Minibinder variants against phosphopantetheine adenylyltransferase

Target, phosphopantetheine adenylyltransferase: MTIALFPGSFDPITNGHVETAKKAAQMFDKVFVVAMTNTSKKYLFTAEERTAFAKDALKNISNIEVLEKPEELTVKLAHELKANVIVRGVRNSADFLYEQEIAGINKRLAPDINTVLLFSSPDNSFVASSMIKELARFDEDVSQFLPIKAAKALRKKLRHE

Starting binder: SRRRRKRKAFYRILKQFVKDYAPGFADAMERVSEDNEDEIKRFARRLIKKTGSPLLRKLLRKF

Predicted structure:
């Protein structure tokens, strides 16, 4: 049984994240999509909101389980979940260099765990959640980049800022 | 105001775009004032010319 871990902030989950999760679900027997929370980091959405958006977006994929966890070493979380693989998505060369560095560190910490990087499709390659927030503040319709519940919640949240 | 919100958002979009896709423009981006609409437009035009970004072109037209 091959189990993958896809950790992230998911603040909120984007269509790029959904794409990466779907690809992982096609490659592995089970995928844990985990909304991580670092108490020293400021998030746009609560852990409960981020987790709920991800659960709704991925609800029709039977081998995906969405969890909410406090931040810890990714390889430690992988061992707790019995995952042998960490999955991350990459949109561009900056993502690749960052993820390559993290994967090297994780391999030294846990030689039994491998990192798999999945490339975003051209449709999703340009839009991180931080960019989506600013597009929404610019009054762009961002619904094309986000699952429906996340898109509605983002627009409502930014009206009150 | 709505205008000020859009200006600040556009400035941040440019800054994030430079960081992610055009790091060679980082020094020039640091010299652009968030409060100076003309500087923002000039920088945006330079960035669009170099990168061909359809997204930035669309946003500049709306700005």
């Amino acid at each position: 049984m091959t189990i993958a871990l896809f950790p992230g902030s998911f603040d909120p989950i984007t269509n790029g994240h959904v794409e990466t999760a779907k690809k992982a679900a096609q490659m592995f027997d089970k995928v844990f999509v985990v909304a991580m929370t670092n108490t020293s980091k400021k998030y746009l959405f609560t852990a409960e909101e981020r987790t709920a958006f991800a659960k709704d977006a991925l609800k029709n994929i039977s081998n995906i389980e969405v969890l909410e966890k406090p931040e810890e070493l990714t390889v430690k979380l992988a061992h707790e979940l019995k995952a042998n693989v960490i999955v991350r998505g990459v949109r561009n060369s900056a993502d690749f260099l960052y993820e390559q560095e993290i994967a090297g560190i994780n391999k030294r910490l846990a030689p039994d765990i491998n990192t798999v990087l999945l490339f975003s499709s051209p449709d999703n390659s340009f839009v991180a959640s931080s960019m989506i927030k600013e597009l929404a503040r610019f009054d762009e319709d961002v619904s094309q980049f986000l699952p429906i519940k996340a898109a509605k919640a983002l627009r409502k949240k930014l009206r009150h800022e | 105001s709505r205008r000020r919100r859009k200006r600040k958002a556009f400035y941040r979009i440019l800054k994030q775009f430079v960081k992610d896709y055009a790091p060679g423009f980082a020094d020039a981006m640091e010299r652009v004032s968030e409060d100076n609409e003309d500087e923002i437009k000039r920088f945006a035009r330079r960035l669009i010319k170099k990168t061909g970004s359809p997204l930035l072109r669309k946003l500049l037209r709306k700005f």

All structures were predicted, and each mutation's effect was inferred by comparing the modelled interfaces, so nothing here was measured.

Variant 1. The starting binder served as the first reference, and the mutation was methionine in place of its Phe43, a helix 3 residue with no steady target contact. Predicted affinity was higher, and this variant became the reference. The more flexible methionine made no steady contact either, so the interface did not explain the gain.

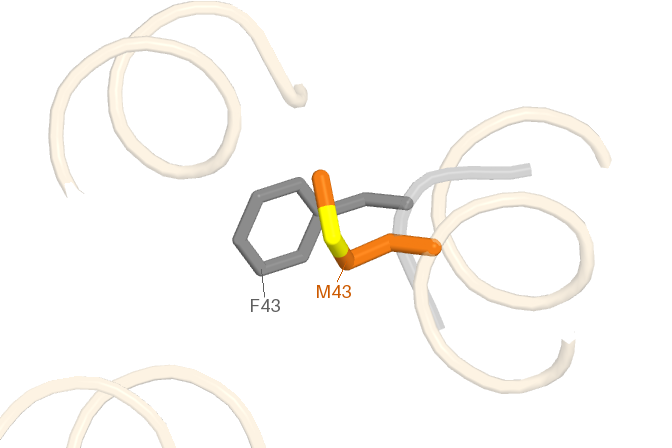
Methionine in place of binder Phe43, with no target residue near enough to draw; close-ups show the old side chain gray, the new one orange and target residues blue. The close-ups each come from a single predicted structure, whose polar contacts are dashed; only those that persist from model to model count as bonds in the text.

Variant 2. Tyrosine went in place of binder Lys6, which lay in helix 1 against the target's Phe138 and Asp139. The mutation was expected to hurt and was dropped. Tyrosine touched both residues and hydrogen-bonded to Asp139, while binder Asp20 gained a salt bridge to target Arg91. However, binder Arg2 lost its salt bridge to Asp139, and binder Ala9 and Arg12 lost contact with target Arg137. A flexible, positive side chain probably suited this acidic spot better than a rigid ring.

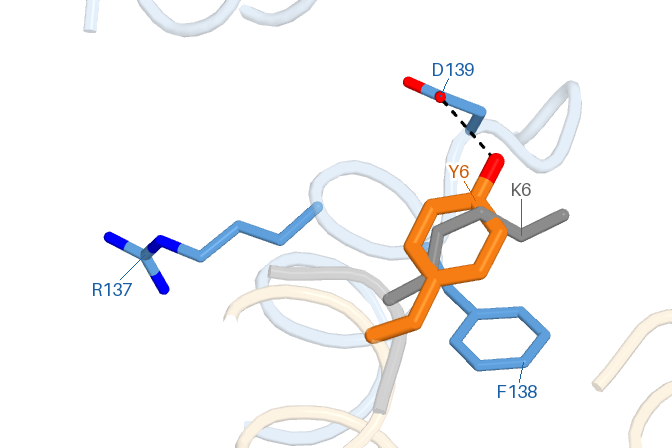
Tyrosine in place of binder Lys6, with target Arg137, Phe138 and Asp139.

Variant 3. This variant had isoleucine in place of binder Leu56, in helix 4, which had no regular contact with the target. Predicted affinity was essentially unchanged, and the reference kept leucine. Isoleucine, an equally large hydrophobic residue, also stayed out of the interface.

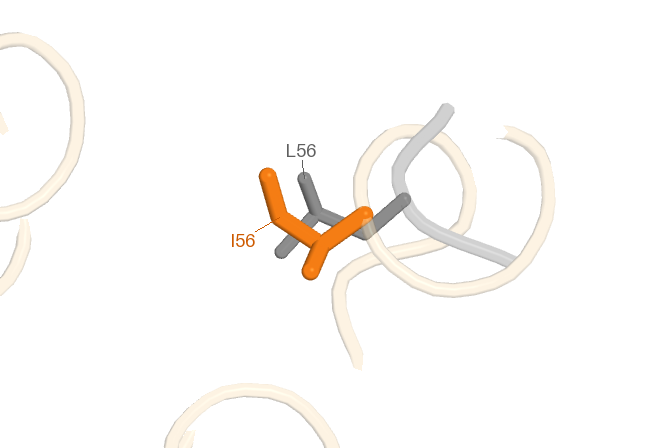
Isoleucine in place of binder Leu56, with no target residue near enough to draw.

Variant 4. Lysine was put in place of binder Arg2, which formed a salt bridge from the start of helix 1 to target Asp139. The mutation was expected to make little difference and was not kept. Lysine only grazed Asp139, suggesting that this particular bridge was dispensable, perhaps because binder Arg5 also paired with that aspartate.

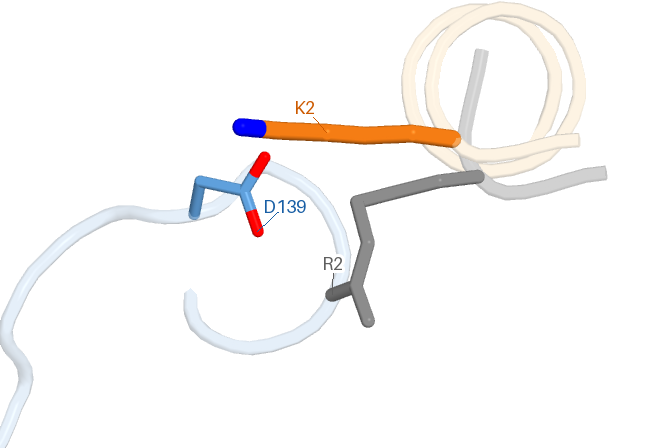
Lysine in place of binder Arg2, with target Asp139.

Variant 5. The mutation was phenylalanine in place of binder Ala9, whose methyl group rested on target Arg137 and Phe138 from helix 1. It was predicted to destabilize the complex severely, and alanine stayed. The binder could no longer be placed reliably on the target. The two helices probably approached too closely here to admit a ring.

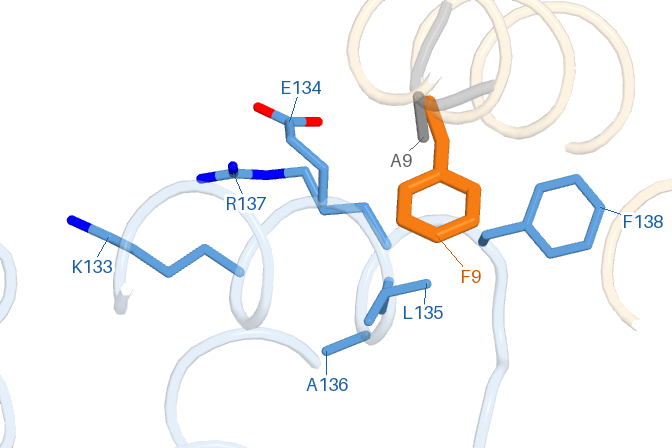
Phenylalanine in place of binder Ala9, overlaid on the earlier pose, with target Lys133 through Phe138.

Variant 6. Four binder mutations came together: leucine in place of Gln16, aspartate in place of Asn36, glutamate in place of Lys49 and leucine in place of Phe63. Gln16, in helix 1, had touched target Met131, and the terminal Phe63 had touched target Phe138. Loop residue Asn36 and helix 3 residue Lys49 had no steady target contacts. Predicted affinity was much higher, and all four entered the reference. Leu16 lay against both Ser130 and Met131 of the target, Leu63 still met Phe138, and the new acidic residues remained off the interface. A hydrophobic partner for Met131 was a plausible benefit, as was a lower net positive charge on this very basic binder, but no single mutation could be credited.

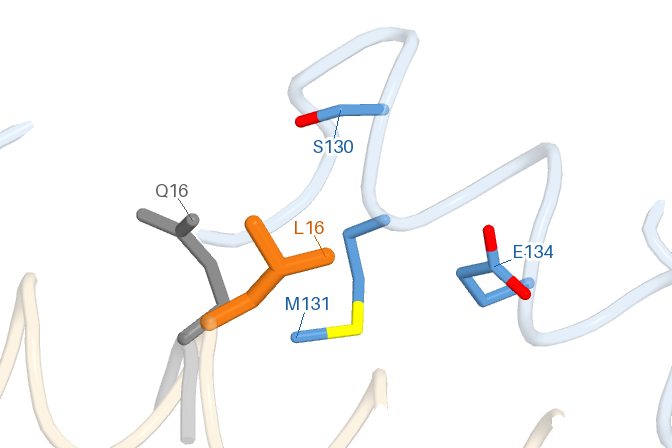
Leucine in place of binder Gln16, with target Ser130, Met131 and Glu134.

Variant 7. Arginine was tried in place of binder Leu59, which reached from helix 4 to target Leu135, Phe138 and Glu140. This was expected to hurt badly, and the reference stood. No dependable binding arrangement emerged. Although Glu140 offered an opposite charge, the likely cost of putting a long, charged group against Leu135 and Phe138 was greater.

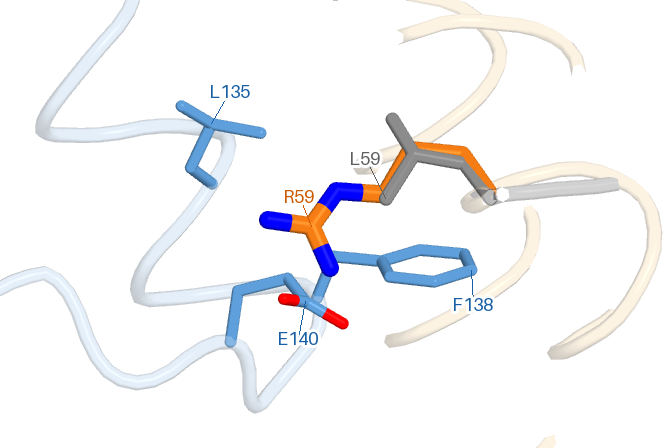
Arginine in place of binder Leu59, overlaid on the earlier pose, with target Leu135, Phe138 and Glu140.

Variant 8. Alanine went in place of the same binder Leu59, the partner of target Leu135, Phe138 and Glu140. Predicted affinity fell sharply, so leucine was retained. Alanine reached only Phe138. Elsewhere, binder Ile13, Leu16 and Asp20 gained contacts with target Phe138, Glu134 and Asn92, respectively, while binder Arg5 and Lys6 lost hold of target Asp139. The short side chain probably left a hydrophobic gap that this rearrangement could not make up for.

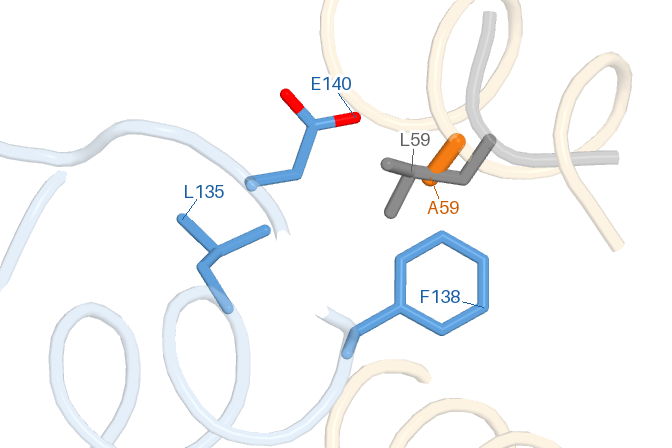
Alanine in place of binder Leu59, with target Leu135, Phe138 and Glu140.

Variant 9. This variant carried tryptophan in place of binder Ala9, next to target Arg137 and Phe138. A large loss of stability was predicted for the complex, and the mutation was discarded. As with phenylalanine, the binder's position became uncertain, consistent with too little room for an aromatic side chain.

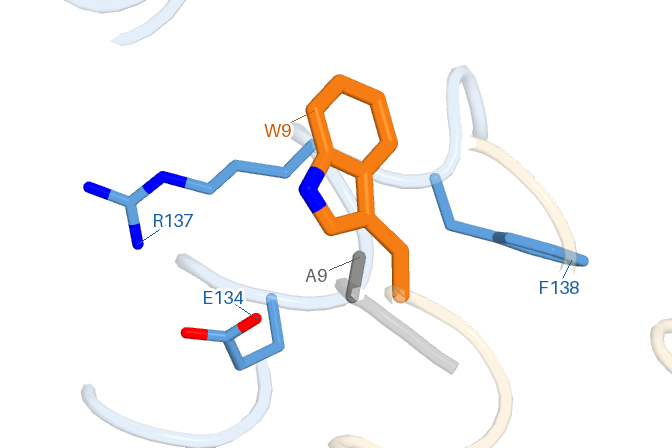
Tryptophan in place of binder Ala9, with target Glu134, Arg137 and Phe138.

Variant 10. Tyrosine was put in place of binder Lys58, a helix 4 residue salt-bridged to target Glu140. Predicted affinity was lower, and lysine stayed. Tyrosine lay against Glu140 and hydrogen-bonded to it, but a neutral hydroxyl was apparently a poorer partner for this loop carboxylate than a positive charge.

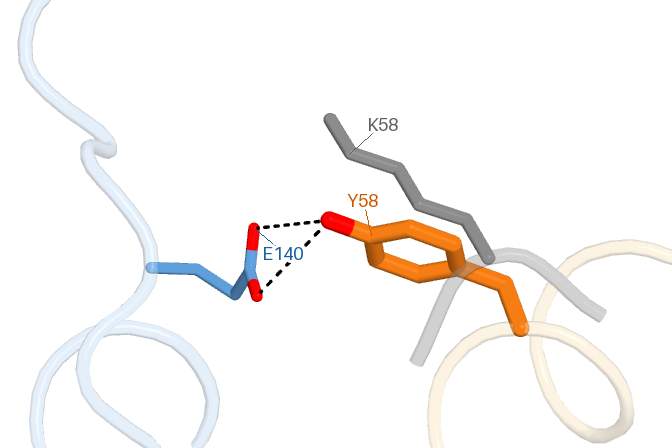
Tyrosine in place of binder Lys58, with target Glu140.

Variant 11. The mutation was phenylalanine in place of binder Arg5, in helix 1, which made a salt bridge with target Asp139. It was predicted to destabilize the complex and was not carried forward. The ring settled against target Arg137, and binder Ile13 gained contact with target Phe138, but the bridge was gone and binder Lys6 also left Asp139. Unlike Arg2, Arg5 seemed important for holding that acidic residue.

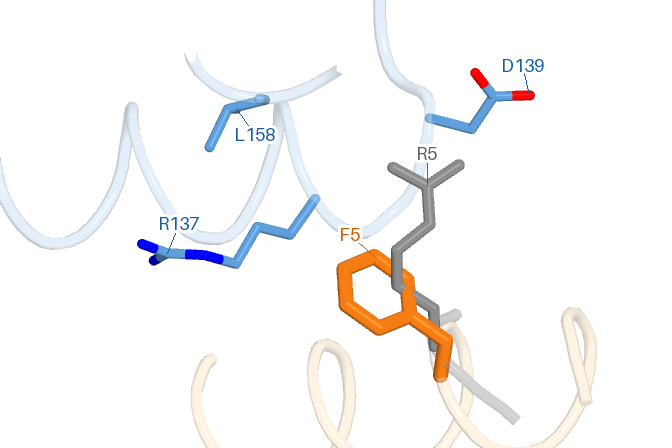
Phenylalanine in place of binder Arg5, with target Arg137, Asp139 and Leu158.

Variant 12. The binder received leucine in place of Ala9, glycine in place of Leu16, valine in place of Tyr21 and lysine in place of Leu59. On the target, Ala9 had touched Arg137 and Phe138, Leu16 had covered Ser130 and Met131, and Leu59 had met Leu135, Phe138 and Glu140. Tyr21, in helix 1, had hydrogen-bonded to target Asn92 and rested on target Phe126. Together the mutations were expected to hurt greatly, and none was kept. The complex had no well-defined arrangement. Crowding at position 9, lost packing at 16 and 21, a helix loosened by glycine and a buried charge at 59 were all possible causes that could not be separated.

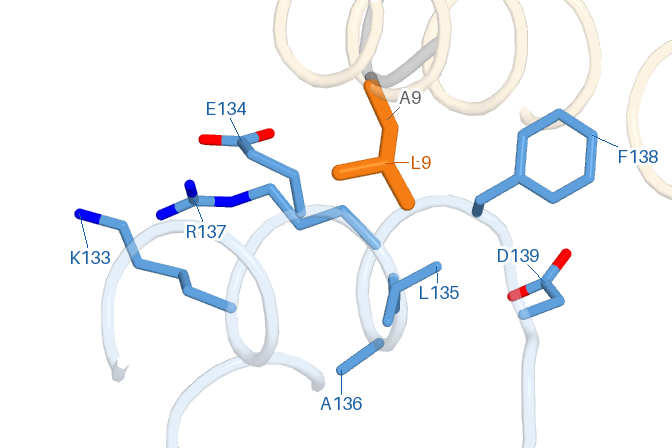
Leucine in place of binder Ala9, overlaid on the earlier pose, with target Lys133 through Asp139.

Variant 13. Leucine went in place of binder Arg46, a helix 3 residue without a lasting target contact. The predicted stability of the complex stayed about level, and the reference was unchanged. Leucine did not engage the target either, so removing this charge seemed to matter little.

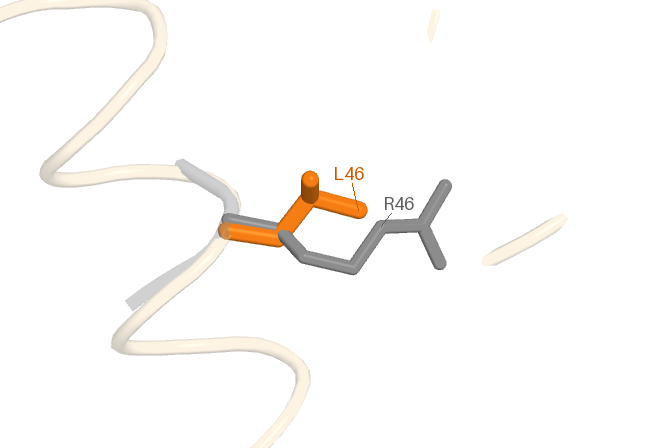
Leucine in place of binder Arg46, with no target residue near enough to draw.

Variant 14. Tyrosine was tried in place of binder Leu59, at its site against target Leu135, Phe138 and Glu140. Predicted affinity was far lower, and the variant was set aside. Tyrosine touched the same residues, so the contacts alone did not explain the loss. Taken with arginine and alanine, it suggested that the site needed leucine's size and shape as well as its hydrophobicity.

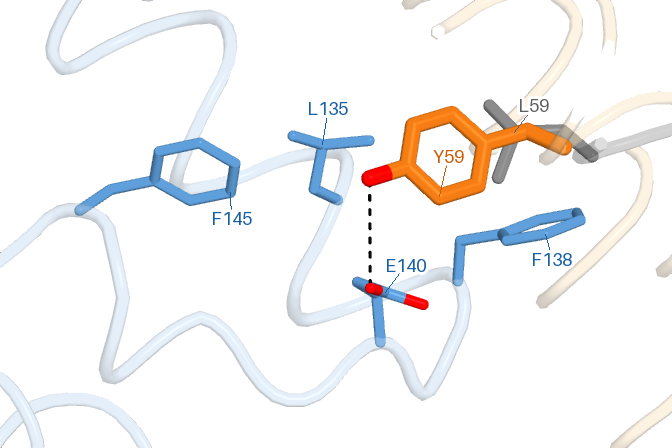
Tyrosine in place of binder Leu59, with target Leu135, Phe138, Glu140 and Phe145.

Variant 15. Binder helix 1 took asparagine in place of Arg5, glycine in place of Ala9, tyrosine in place of Phe10 and methionine in place of Arg12. Arg5 had paired with target Asp139, Ala9 had touched target Arg137 and Phe138, and Phe10 had also leaned on Phe138. Arg12 had lain along target Glu134 and formed a salt bridge with it, close to the like charge of Arg137. The set was predicted to destabilize the complex strongly and was dropped. No trustworthy placement of the binder resulted. Lost charge pairing, a more flexible helix and an added hydroxyl near Phe138 may each have contributed, in unknown shares.

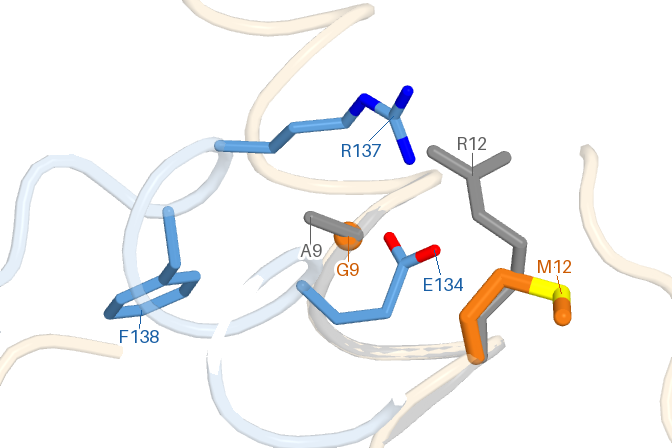
Methionine in place of binder Arg12 and glycine in place of Ala9, overlaid on the earlier pose, with target Glu134, Arg137 and Phe138.

Variant 16. Threonine was put in place of binder Ile13, which sat in helix 1 against target Met131, Glu134 and Leu135. The mutation was expected to hurt a great deal, and isoleucine remained. Threonine merely brushed those residues, and binder Asp20 came near the like-charged target Asp95. Though branched like isoleucine, threonine was probably too small and polar to cover this largely hydrophobic patch.

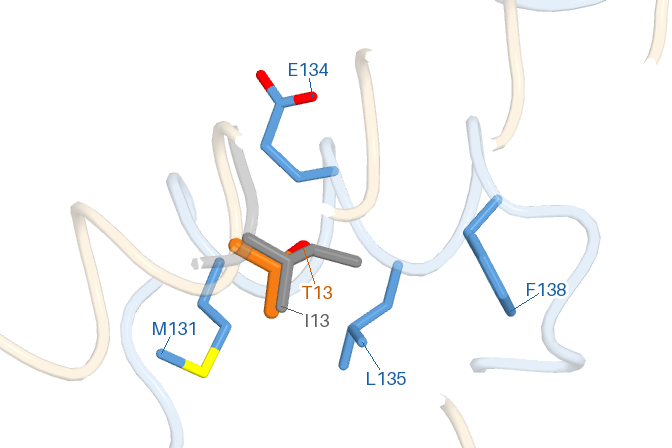
Threonine in place of binder Ile13, with target Met131, Glu134, Leu135 and Phe138.

Variant 17. This variant had tyrosine in place of binder Ala9, facing target Arg137 and Phe138. Predicted affinity dropped steeply, leaving the reference as it was. Tyrosine kept both contacts and binder Ile13 reached Phe138, but binder Arg5 and Lys6 lost their contacts with target Asp139. The ring may have wedged the start of helix 1 away from the target, in keeping with the crowding inferred for the other aromatics.

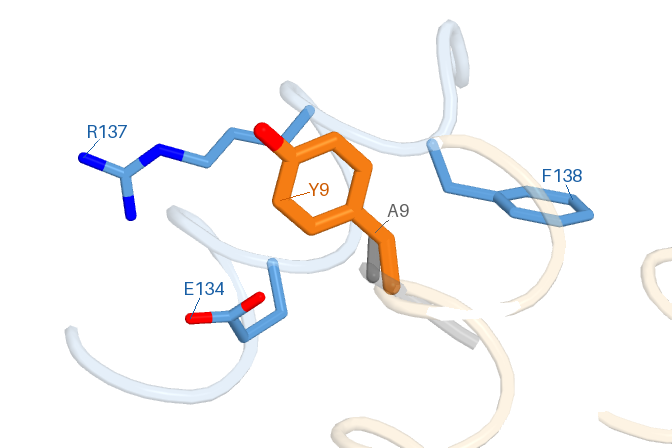
Tyrosine in place of binder Ala9, with target Glu134, Arg137 and Phe138.

Variant 18. Isoleucine again went in place of binder Leu56, still without a steady target contact, this time in the reference carrying the mutations of variant 6. It was predicted to stabilize the complex, and the variant became the reference. Ile56 stayed off the interface, and the only new contact put binder Asp20 near the like-charged target Asp95, which did not explain a gain. Since the same mutation was neutral in variant 3, its benefit may have depended on the surrounding sequence or reflected variation between predictions.

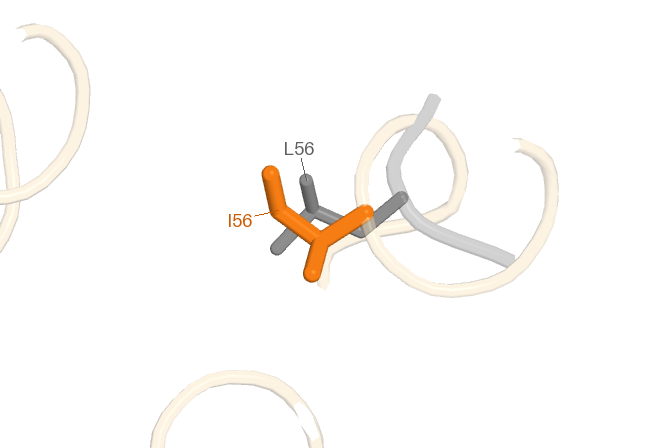
Isoleucine in place of binder Leu56, with no target residue near enough to draw.

Variant 18 was the best design overall, with a confidently modelled interface and a predicted affinity far above that of the starting binder. It carried Leu16, Asp36, Met43, Glu49, Ile56 and Leu63.

Final binder: SRRRRKRKAFYRILKLFVKDYAPGFADAMERVSEDDEDEIKRMARRLIEKTGSPLIRKLLRKL

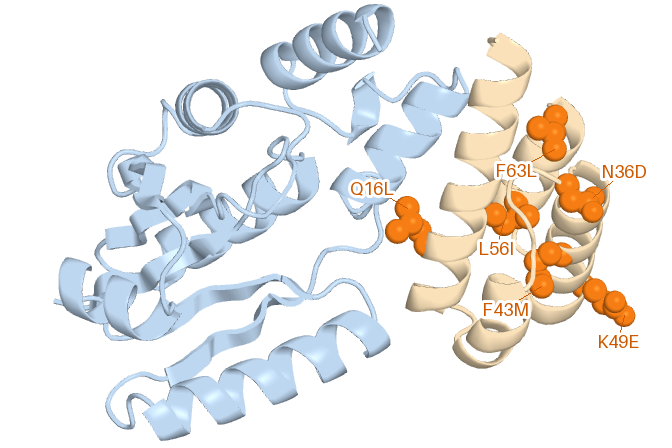
The final complex, with the target pale blue, the binder pale orange and the side chains that differ from the start as orange spheres.

On this target, the predictions favored close-fitting hydrophobic side chains from binder helices 1 and 4 over target Met131, Leu135 and Phe138. The clearest preferences in the binder were alanine at 9, isoleucine at 13 and leucine at 59. Binder Phe10 and Leu63 added packing around Phe138, and binder Leu16 covered Ser130 and Met131, although none of these was tested alone.

Around that patch, the predictions favored positive binder residues facing the target's acidic ones: Arg5 and Lys6 by Asp139, and Lys58 by Glu140. The final model also paired binder Arg12 with target Glu134, binder Lys62 with target Glu140 and binder Asp20 with target Arg91, though their individual worth was not established. Binder positions 2 and 46 tolerated the mutations tried, and the gains at 43 and 56 had no clear explanation at the interface.

The changes to avoid, by these predictions, were aromatic rings at binder position 9, a smaller polar residue at 13, and a small, charged or aromatic residue at 59. Trading the positive side chains at 5, 6 or 58 for aromatics also lowered predicted affinity, even when the replacement made a new hydrogen bond.